Side-chain swaps in a minibinder against a Bacillus spore coat protein

The target was a spore coat protein from an unclassified Bacillus: MVNYINKPQSSLYTILEMIREKKEVIPFCLITPNGNLFNTVSVNGRFGTVYSPVFTMKELDRESGCLVLNVLIPVDMEGCPVEIGSDLYSLLFTKDHITMNVDCLCGIIPLPPELINRYLPIPEPKCK

The starting binder had 84 residues: NEEEELGKKGFDLSQYFIFRSDPNDSKEDVLEKLKKSVENQKEIAEKYKKLAEKDPDYKDLLSDAKSKYKFAKELLEDFEKRNQ

The two are predicted to dock like this:
């Protein structure tokens, strides 16, 4: 019997664990080794097909490195999906989840938690 | 500086708290990254505080900068407690 379970974990595991322990839900973007933001597709009735780089943590299994993420959609004041680098006003939850391994990541960009479900000034926003 | 004022309207990675892990980061390496992040976010929040005193269009950017600075400080403090 040998000890094969203690491969070195990146420092990102500790940061993610600390985020998990926060009382507030912290939204964030994730950085892949090529320096880009990790994006996933969200397909839902409200927005159709949208790519999003914004997540919150649903689960983290530090032993396996399994990370389960809720997908959020960045939107402007009219509730229309936007890229992070433009008129970001609010972050809206979807029902989409994605699972990945922390070892596939090399960074994190936390976003202000006040953006989560920030109230839209238009009572019935529509995206096209 | 005019370029700094133009950044108020969009996402700019230099204005965000970014943690990048490196292979074989020690606890001391992580601590230094977190300290640097706190300093950077403090400077950004101070920048937007001064701008928002003169121009209310910077008010949302100031609010965001304060949140990021608070988060960076809390993360540093939590890391220090874990490694006592």
């Amino acid at each position: 019997m040998v000890n094969y379970i203690n491969k070195p974990q990146s420092s990102l595991y500790t940061i993610l664990e600390m985020i998990r322990e926060k009382k507030e839900v912290i939204p964030f973007c994730l950085i892949t080794p090529n320096g880009n933001l990790f994006n996933t597709v969200s397909v839902n009735g409200r927005f159709g097909t949208v790519y999003s780089p914004v997540f919150t943590m649903k689960e983290l299994d530090r032993e396996s490195g399994c990370l389960v993420l809720n997908v959020l959609i960045p939107v402007d004041m009219e509730g229309c999906p936007v890229e992070i680098g433009s008129d970001l006003y609010s972050l809206l939850f979807t029902k989409d989840h994605i699972t990945m391994n922390v070892d596939c990541l090399c960074g994190i960009i936390p976003l202000p938690p006040e953006l989560i479900n920030r109230y839209l000034p238009i009572p019935e926003p529509k995206c096209k | 500086n005019e370029e700094e004022e133009l950044g108020k309207k969009g996402f700019d990675l230099s204005q965000y708290f970014i943690f990048r892990s490196d292979p074989n980061d020690s606890k001391e390496d992580v601590l230094e990254k977190l300290k640097k992040s706190v300093e950077n976010q403090k400077e950004i929040a101070e920048k937007y505080k001064k701008l928002a005193e003169k121009d209310p269009d910077y008010k949302d950017l100031l609010s965001d900068a304060k949140s990021k600075y608070k988060f960076a400080k809390e993360l540093l403090e939590d890391f220090e407690k874990r490694n006592q």

All structures and changes in binding described here were computed, and none was measured.

The first variant combined F11Y and F17W, and the predicted verdict was an impaired binder. Both swaps enlarged aromatic residues in a binder loop. Position 11 exchanged its contact with target I84 for L37 and E83, while W17 lay against target P110 as F17 had. Binder D25 also stopped packing against target S11. Neither swap could be singled out, and the starting design remained the reference, the best design so far.

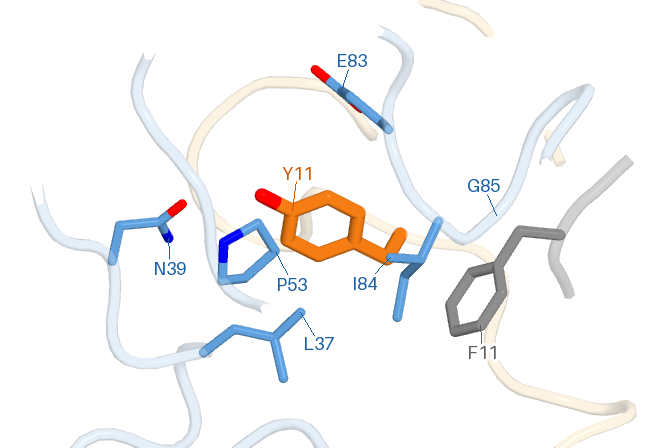
F11Y near target L37, E83 and I84, with the old side chain overlaid in gray, the new one in orange and target residues in blue. Here and below, any dashes link polar atoms that lie close in one sampled model; only those that persist from model to model count as bonds in the text.

V30I with L75K probably left the binder holding the target far less tightly, and no reliable complex was obtained. V30, in binder helix 2, had only grazed target S11, whereas L75, in helix 3, had rested on target I15 and M18. A charge against those nonpolar side chains was the likelier cause.

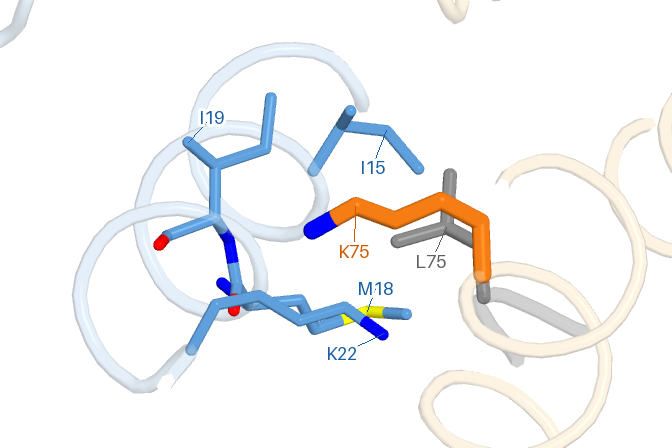
L75K, overlaid on the reference pose, with target I15, M18, I19 and K22.

Taken together, F19A and S21I appeared to disfavor binding strongly in the prediction, which gave no dependable placement. The binder's F19 ring had contacted target S11, L12 and I15, and the backbones of F19 and S21 had hydrogen-bonded to those of target I108 and C106, respectively. Removing the ring and adding a branched side chain nearby may have unseated this stretch of loop.

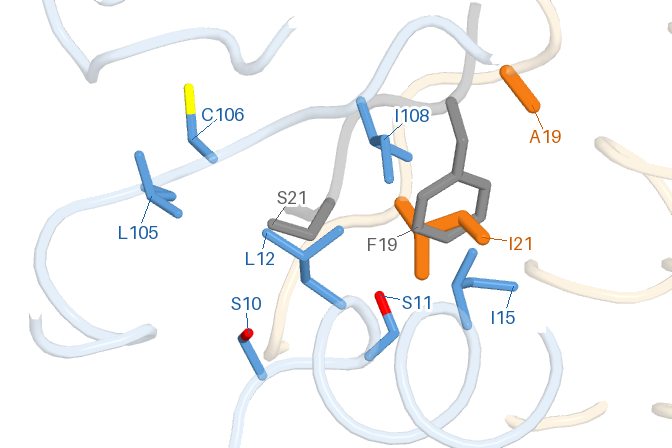
F19A and S21I on the reference pose, with target S11, L12, I15, C106 and I108.

F17Y with I18S was assessed as a large loss in predicted binding, with no trustworthy pose. In the reference, these loop residues had packed against target P110 and I109, respectively. A small polar serine would cover I109 poorly, although the tyrosine hydroxyl could also have contributed.

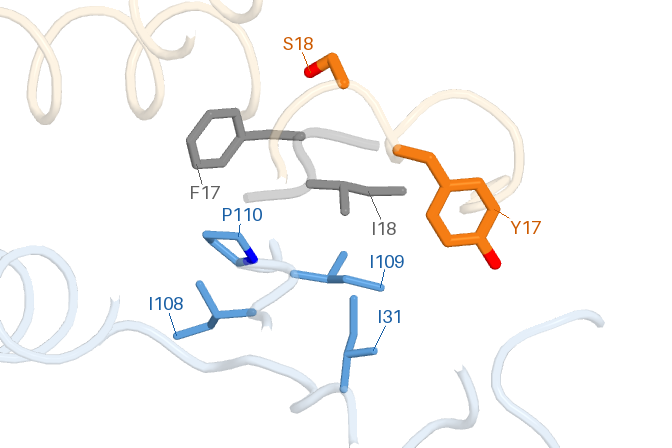
F17Y and I18S on the reference pose, with target I31, I108, I109 and P110.

According to the structural model, F17S greatly decreased binding. The phenylalanine had lain on target P110, whereas serine only brushed I108 and I109, and binder F11 lost its contact with target I84. Aromatic rings pack well against proline, so reduced cover of P110 was a plausible cause.

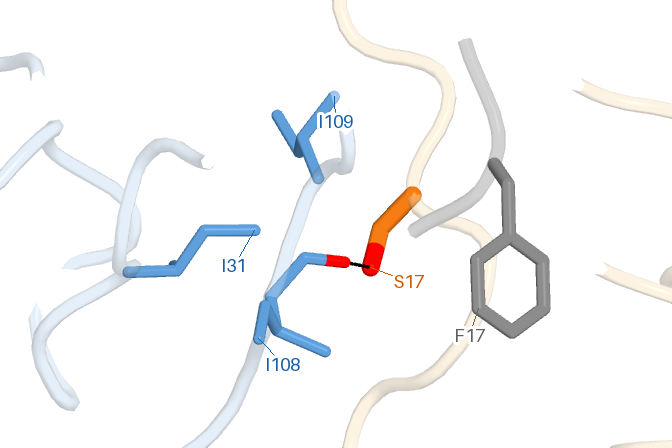
F17S, with the old binder overlaid on the new pose, near target I31, I108 and I109.

For the variant carrying F19Y and E74Q, the computed verdict was a severely impaired binder. Y19 still touched target I15 but lost S11, L12 and the backbone hydrogen bond to I108, suggesting that the hydroxyl fitted poorly. In helix 3, neutral Q74 could not keep the salt bridge to target K22, and binder S67 came away from target P112. Either swap could have accounted for the loss.

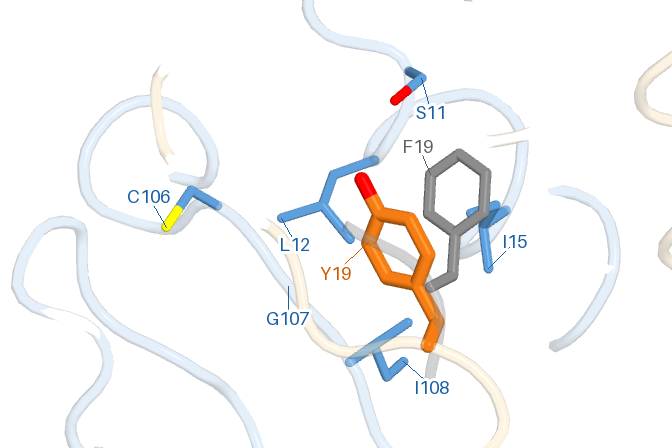
F19Y with target S11, L12, I15 and I108.

F19R with L75R was expected to leave the binder much more weakly attached, and the complex could not be modelled with confidence. Both original side chains had met the nonpolar patch around target I15, with F19 also reaching L12 and L75 reaching M18. Burying arginines there would presumably be costly.

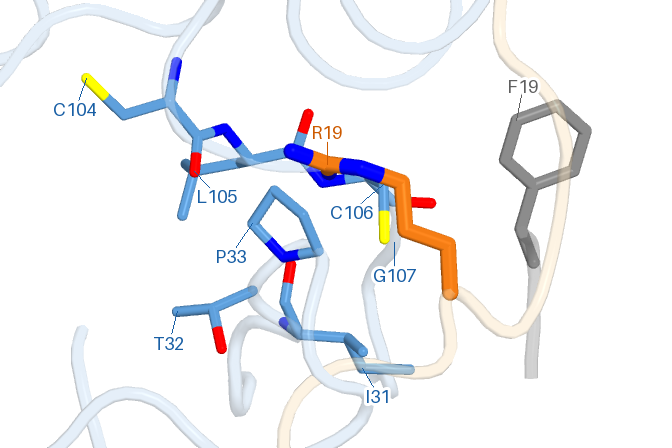
F19R on the reference pose, near target I31, L105, C106 and G107.

Taken on its own, F19L appeared to disfavor predicted binding heavily, leaving no credible pose. Leucine preserved the hydrophobic character of the position, so hydrophobicity alone seemed insufficient. The site formed by target S11, L12 and I15 probably suited the size and flat shape of phenylalanine.

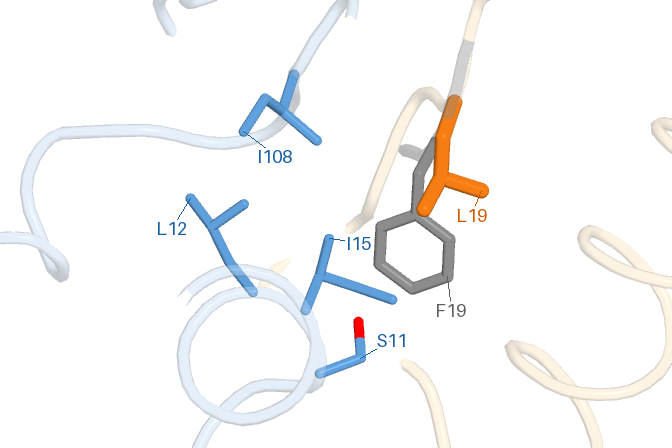
F19L with target S11, L12, I15 and I108.

Y16L was evaluated as a large computed loss. The loop tyrosine had spanned target I109 and L111, but leucine reached only I109. Binder D25 also lost its hydrogen bond and packing with target S11, while binder L13 gained a contact with target I84. The longer ring may have helped to hold the loop in place.

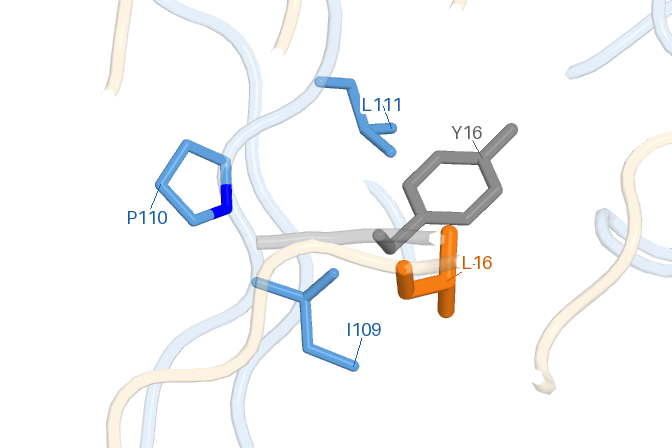
Y16L with target I109, P110 and L111.

In the model, F71W with D78K sharply decreased binding and left the binder's position uncertain. In helix 3, F71 had fitted among target I19, K22, I26 and P110, and D78 had rested on target M18, near E21. Lysine might have relieved the repulsion from E21, so crowding by tryptophan was a reasonable suspect, but the swaps were not tested separately.

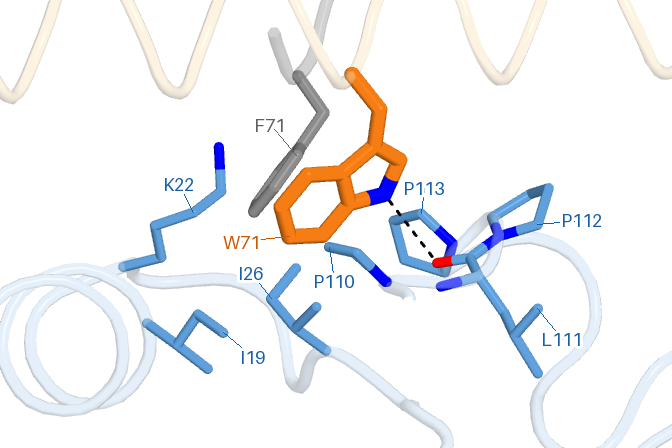
F71W with target I19, K22, I26 and P110.

For the D64F variant, the predicted verdict was an improved binder. The aspartate in helix 3 had scarcely reached target P112, whereas phenylalanine packed against P112, E114, L115 and R118. The ring probably buried nonpolar surface that the short, charged side chain had left exposed. The gain came although binder F11, D25 and S67 lost packing contacts and binder R82 approached the like-charged target R62. This variant became the reference.

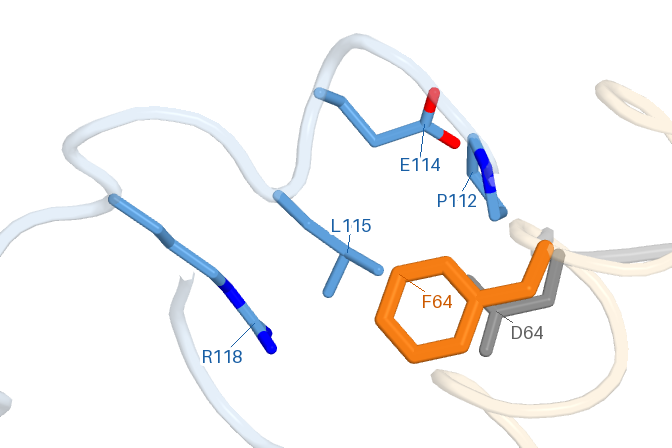
D64F with target P112, E114, L115 and R118.

Adding D60M and E74K probably left the binder gripping the target far less tightly. These acidic helix 3 residues had formed salt bridges with target R118 and K22, respectively. M60 still lay against R118 but offered no opposite charge, and K74 hardly met K22, which it would tend to repel. At least one of the charge pairs therefore seemed important.

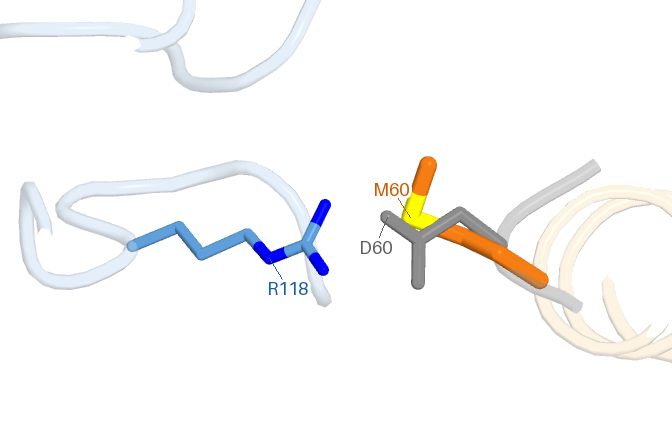
D60M with target R118.

As a pair, L34K and E74I appeared strongly unfavorable to modelled binding, and no reliable pose emerged. L34, in binder helix 2, had lightly touched target I15, so lysine would bring a charge to the edge of the nonpolar patch. Isoleucine removed the acid that paired with target K22. As with the earlier swaps at binder E74, a second change obscured its share of the loss.

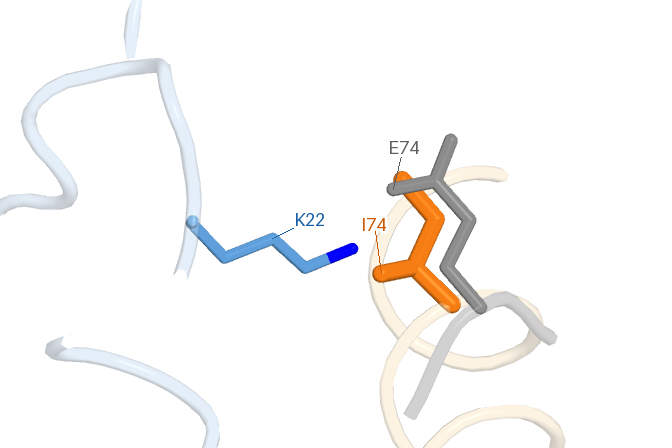
E74I on the reference pose, with target K22.

F71Y registered as a large predicted loss. Tyrosine retained the contacts with target K22, I26 and P110 but lost I19, and binder Y16 came off target I109. Since only a hydroxyl had been added, the site seemed intolerant of extra length or polarity.

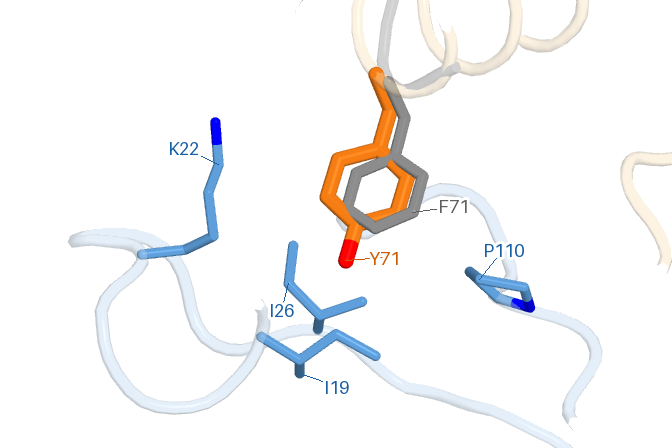
F71Y with target I19, K22, I26 and P110.

The model indicated that F79A with R82F greatly decreased binding. Near the end of helix 3, F79 had covered target T14 and M18, whereas alanine barely reached M18. R82 had lain on M18 and formed a salt bridge with target E21, but F82 made no lasting contact. Binder F19 and L75 also lost packing, although L34 gained it on target I15. A ring one turn farther along apparently could not replace what had been removed.

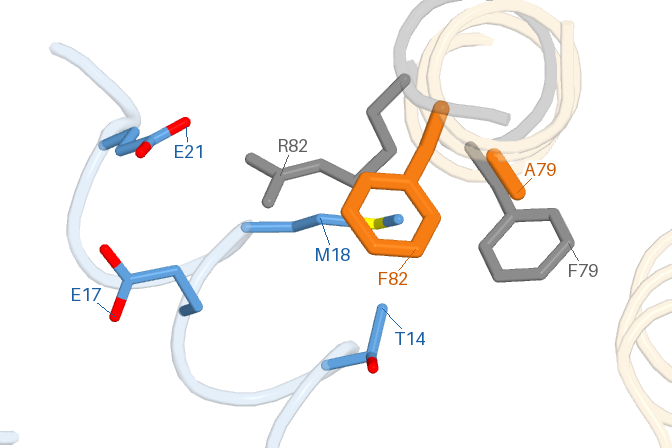
F79A and R82F with target T14, E17, M18 and E21.

The variant with K8S and F17Q was computed to be a much poorer binder. Position 8, in helix 1, had no stable target contact before or after. Q17 only skimmed target I109 and P110, binder Y16 lost I109, and binder S21 lost a hydrogen bond to the target C106 backbone. New contacts from binder K68 to target P110 and from binder V30 to target S11 did not compensate, again suggesting the value of a ring against P110.

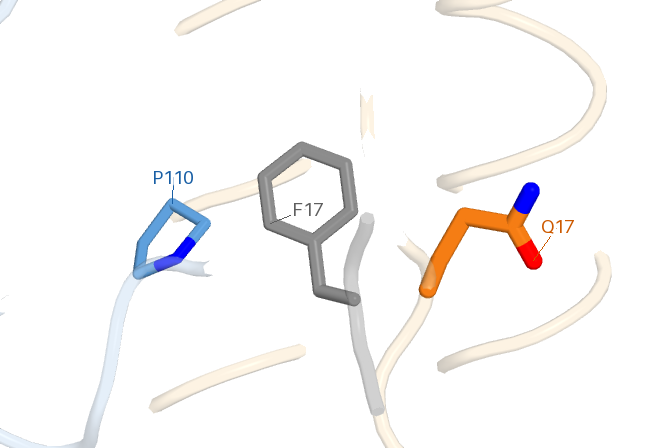
F17Q with target P110.

K68L with F71L was predicted to leave the binder holding the target more tightly. In helix 3, K68 had touched target P112, and leucine extended this contact to L111, a good nonpolar match. L71 kept target P110 but gave up I19, K22 and I26, and binder L75 lost target I15. Elsewhere, binder K9 gained packing on target M77 and a backbone hydrogen bond to R118, and binder Y16 reached target I84. The local contacts pointed to K68L, but neither swap was isolated. Both were carried into the new reference alongside D64F.

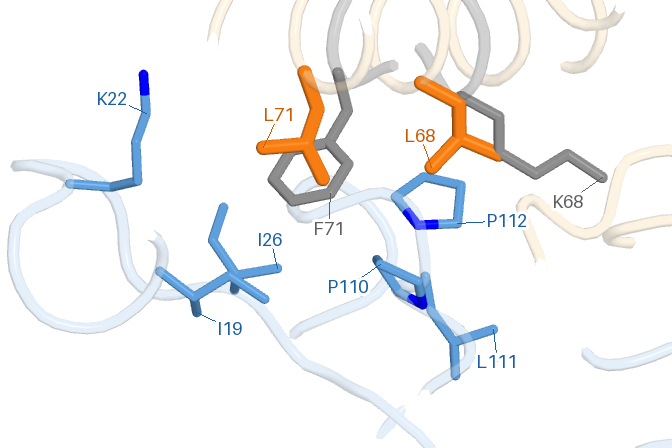
K68L and F71L with target I19, K22, I26, P110, L111 and P112.

Taken together, F17S and A72W appeared to favor binding in the model. S17 gave up the packing on target P110 and made only glancing contacts. In helix 3, however, W72 packed against P110, where alanine had made no persistent contact. Binder D25 regained target S11 and binder L71 reached target K22, while binder K9 lost its new contacts and binder F11 lost a backbone hydrogen bond with target L88. Because F17S alone had been very unfavorable, tryptophan plausibly took over the job of the missing ring, although the reference had also changed in between. Both swaps were kept.

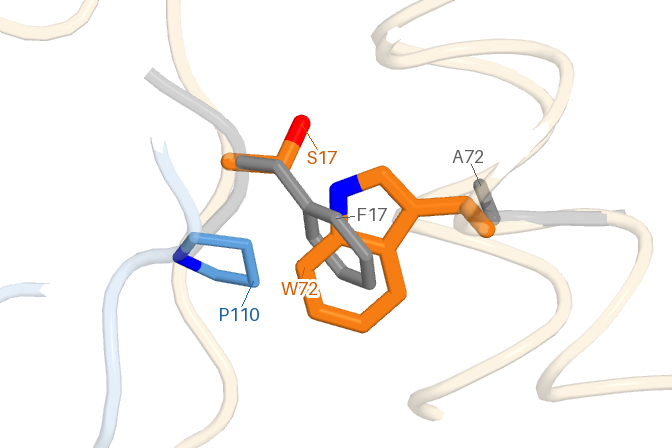
F17S and A72W with target P110.

This last variant, carrying F17S, D64F, K68L, F71L and A72W, was the best overall. It was predicted to be far better than the starting design, and its interface was modelled with confidence.

Its sequence was: NEEEELGKKGFDLSQYSIFRSDPNDSKEDVLEKLKKSVENQKEIAEKYKKLAEKDPDYKDLLSFAKSLYKLWKELLEDFEKRNQ

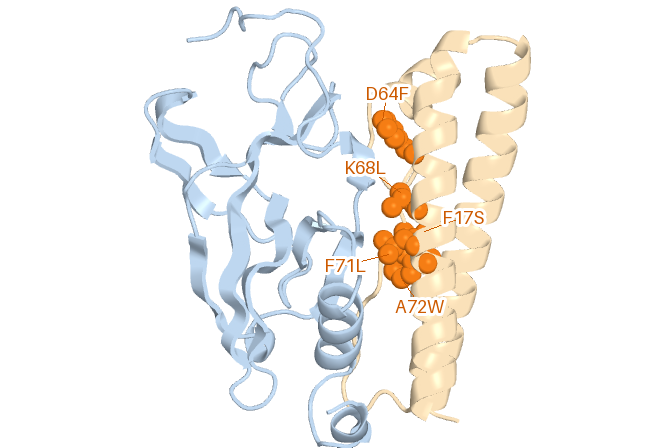
The final complex, with the target in pale blue, the binder in pale orange and the side chains that differ from the start as orange spheres.

Overall, the predictions favored a binder that covered two largely nonpolar target surfaces. Along target I109 to L115, they favored Y16 and I18 in the binder loop, phenylalanine at 64, and leucines at 68 and 71 as a pair. Target P110 seemed to need an aromatic partner, supplied from binder position 17 or 72. On the target helix bearing L12, I15 and M18, the preferred binder residues were phenylalanine at 19 and the hydrophobic L75 and F79, with the backbone at binder 19 and 21 bonded to the nearby target strand. Around these surfaces, the best design kept acids at 60 and 74 opposite target R118 and K22, and arginine at 82 opposite target E21, although these were only changed in double swaps. The predictions argued against placing charges on the nonpolar patch, breaking those salt bridges, replacing the rings at binder 16 or 19 with leucine, putting anything larger than phenylalanine at 71, and leaving target P110 without a ring against it.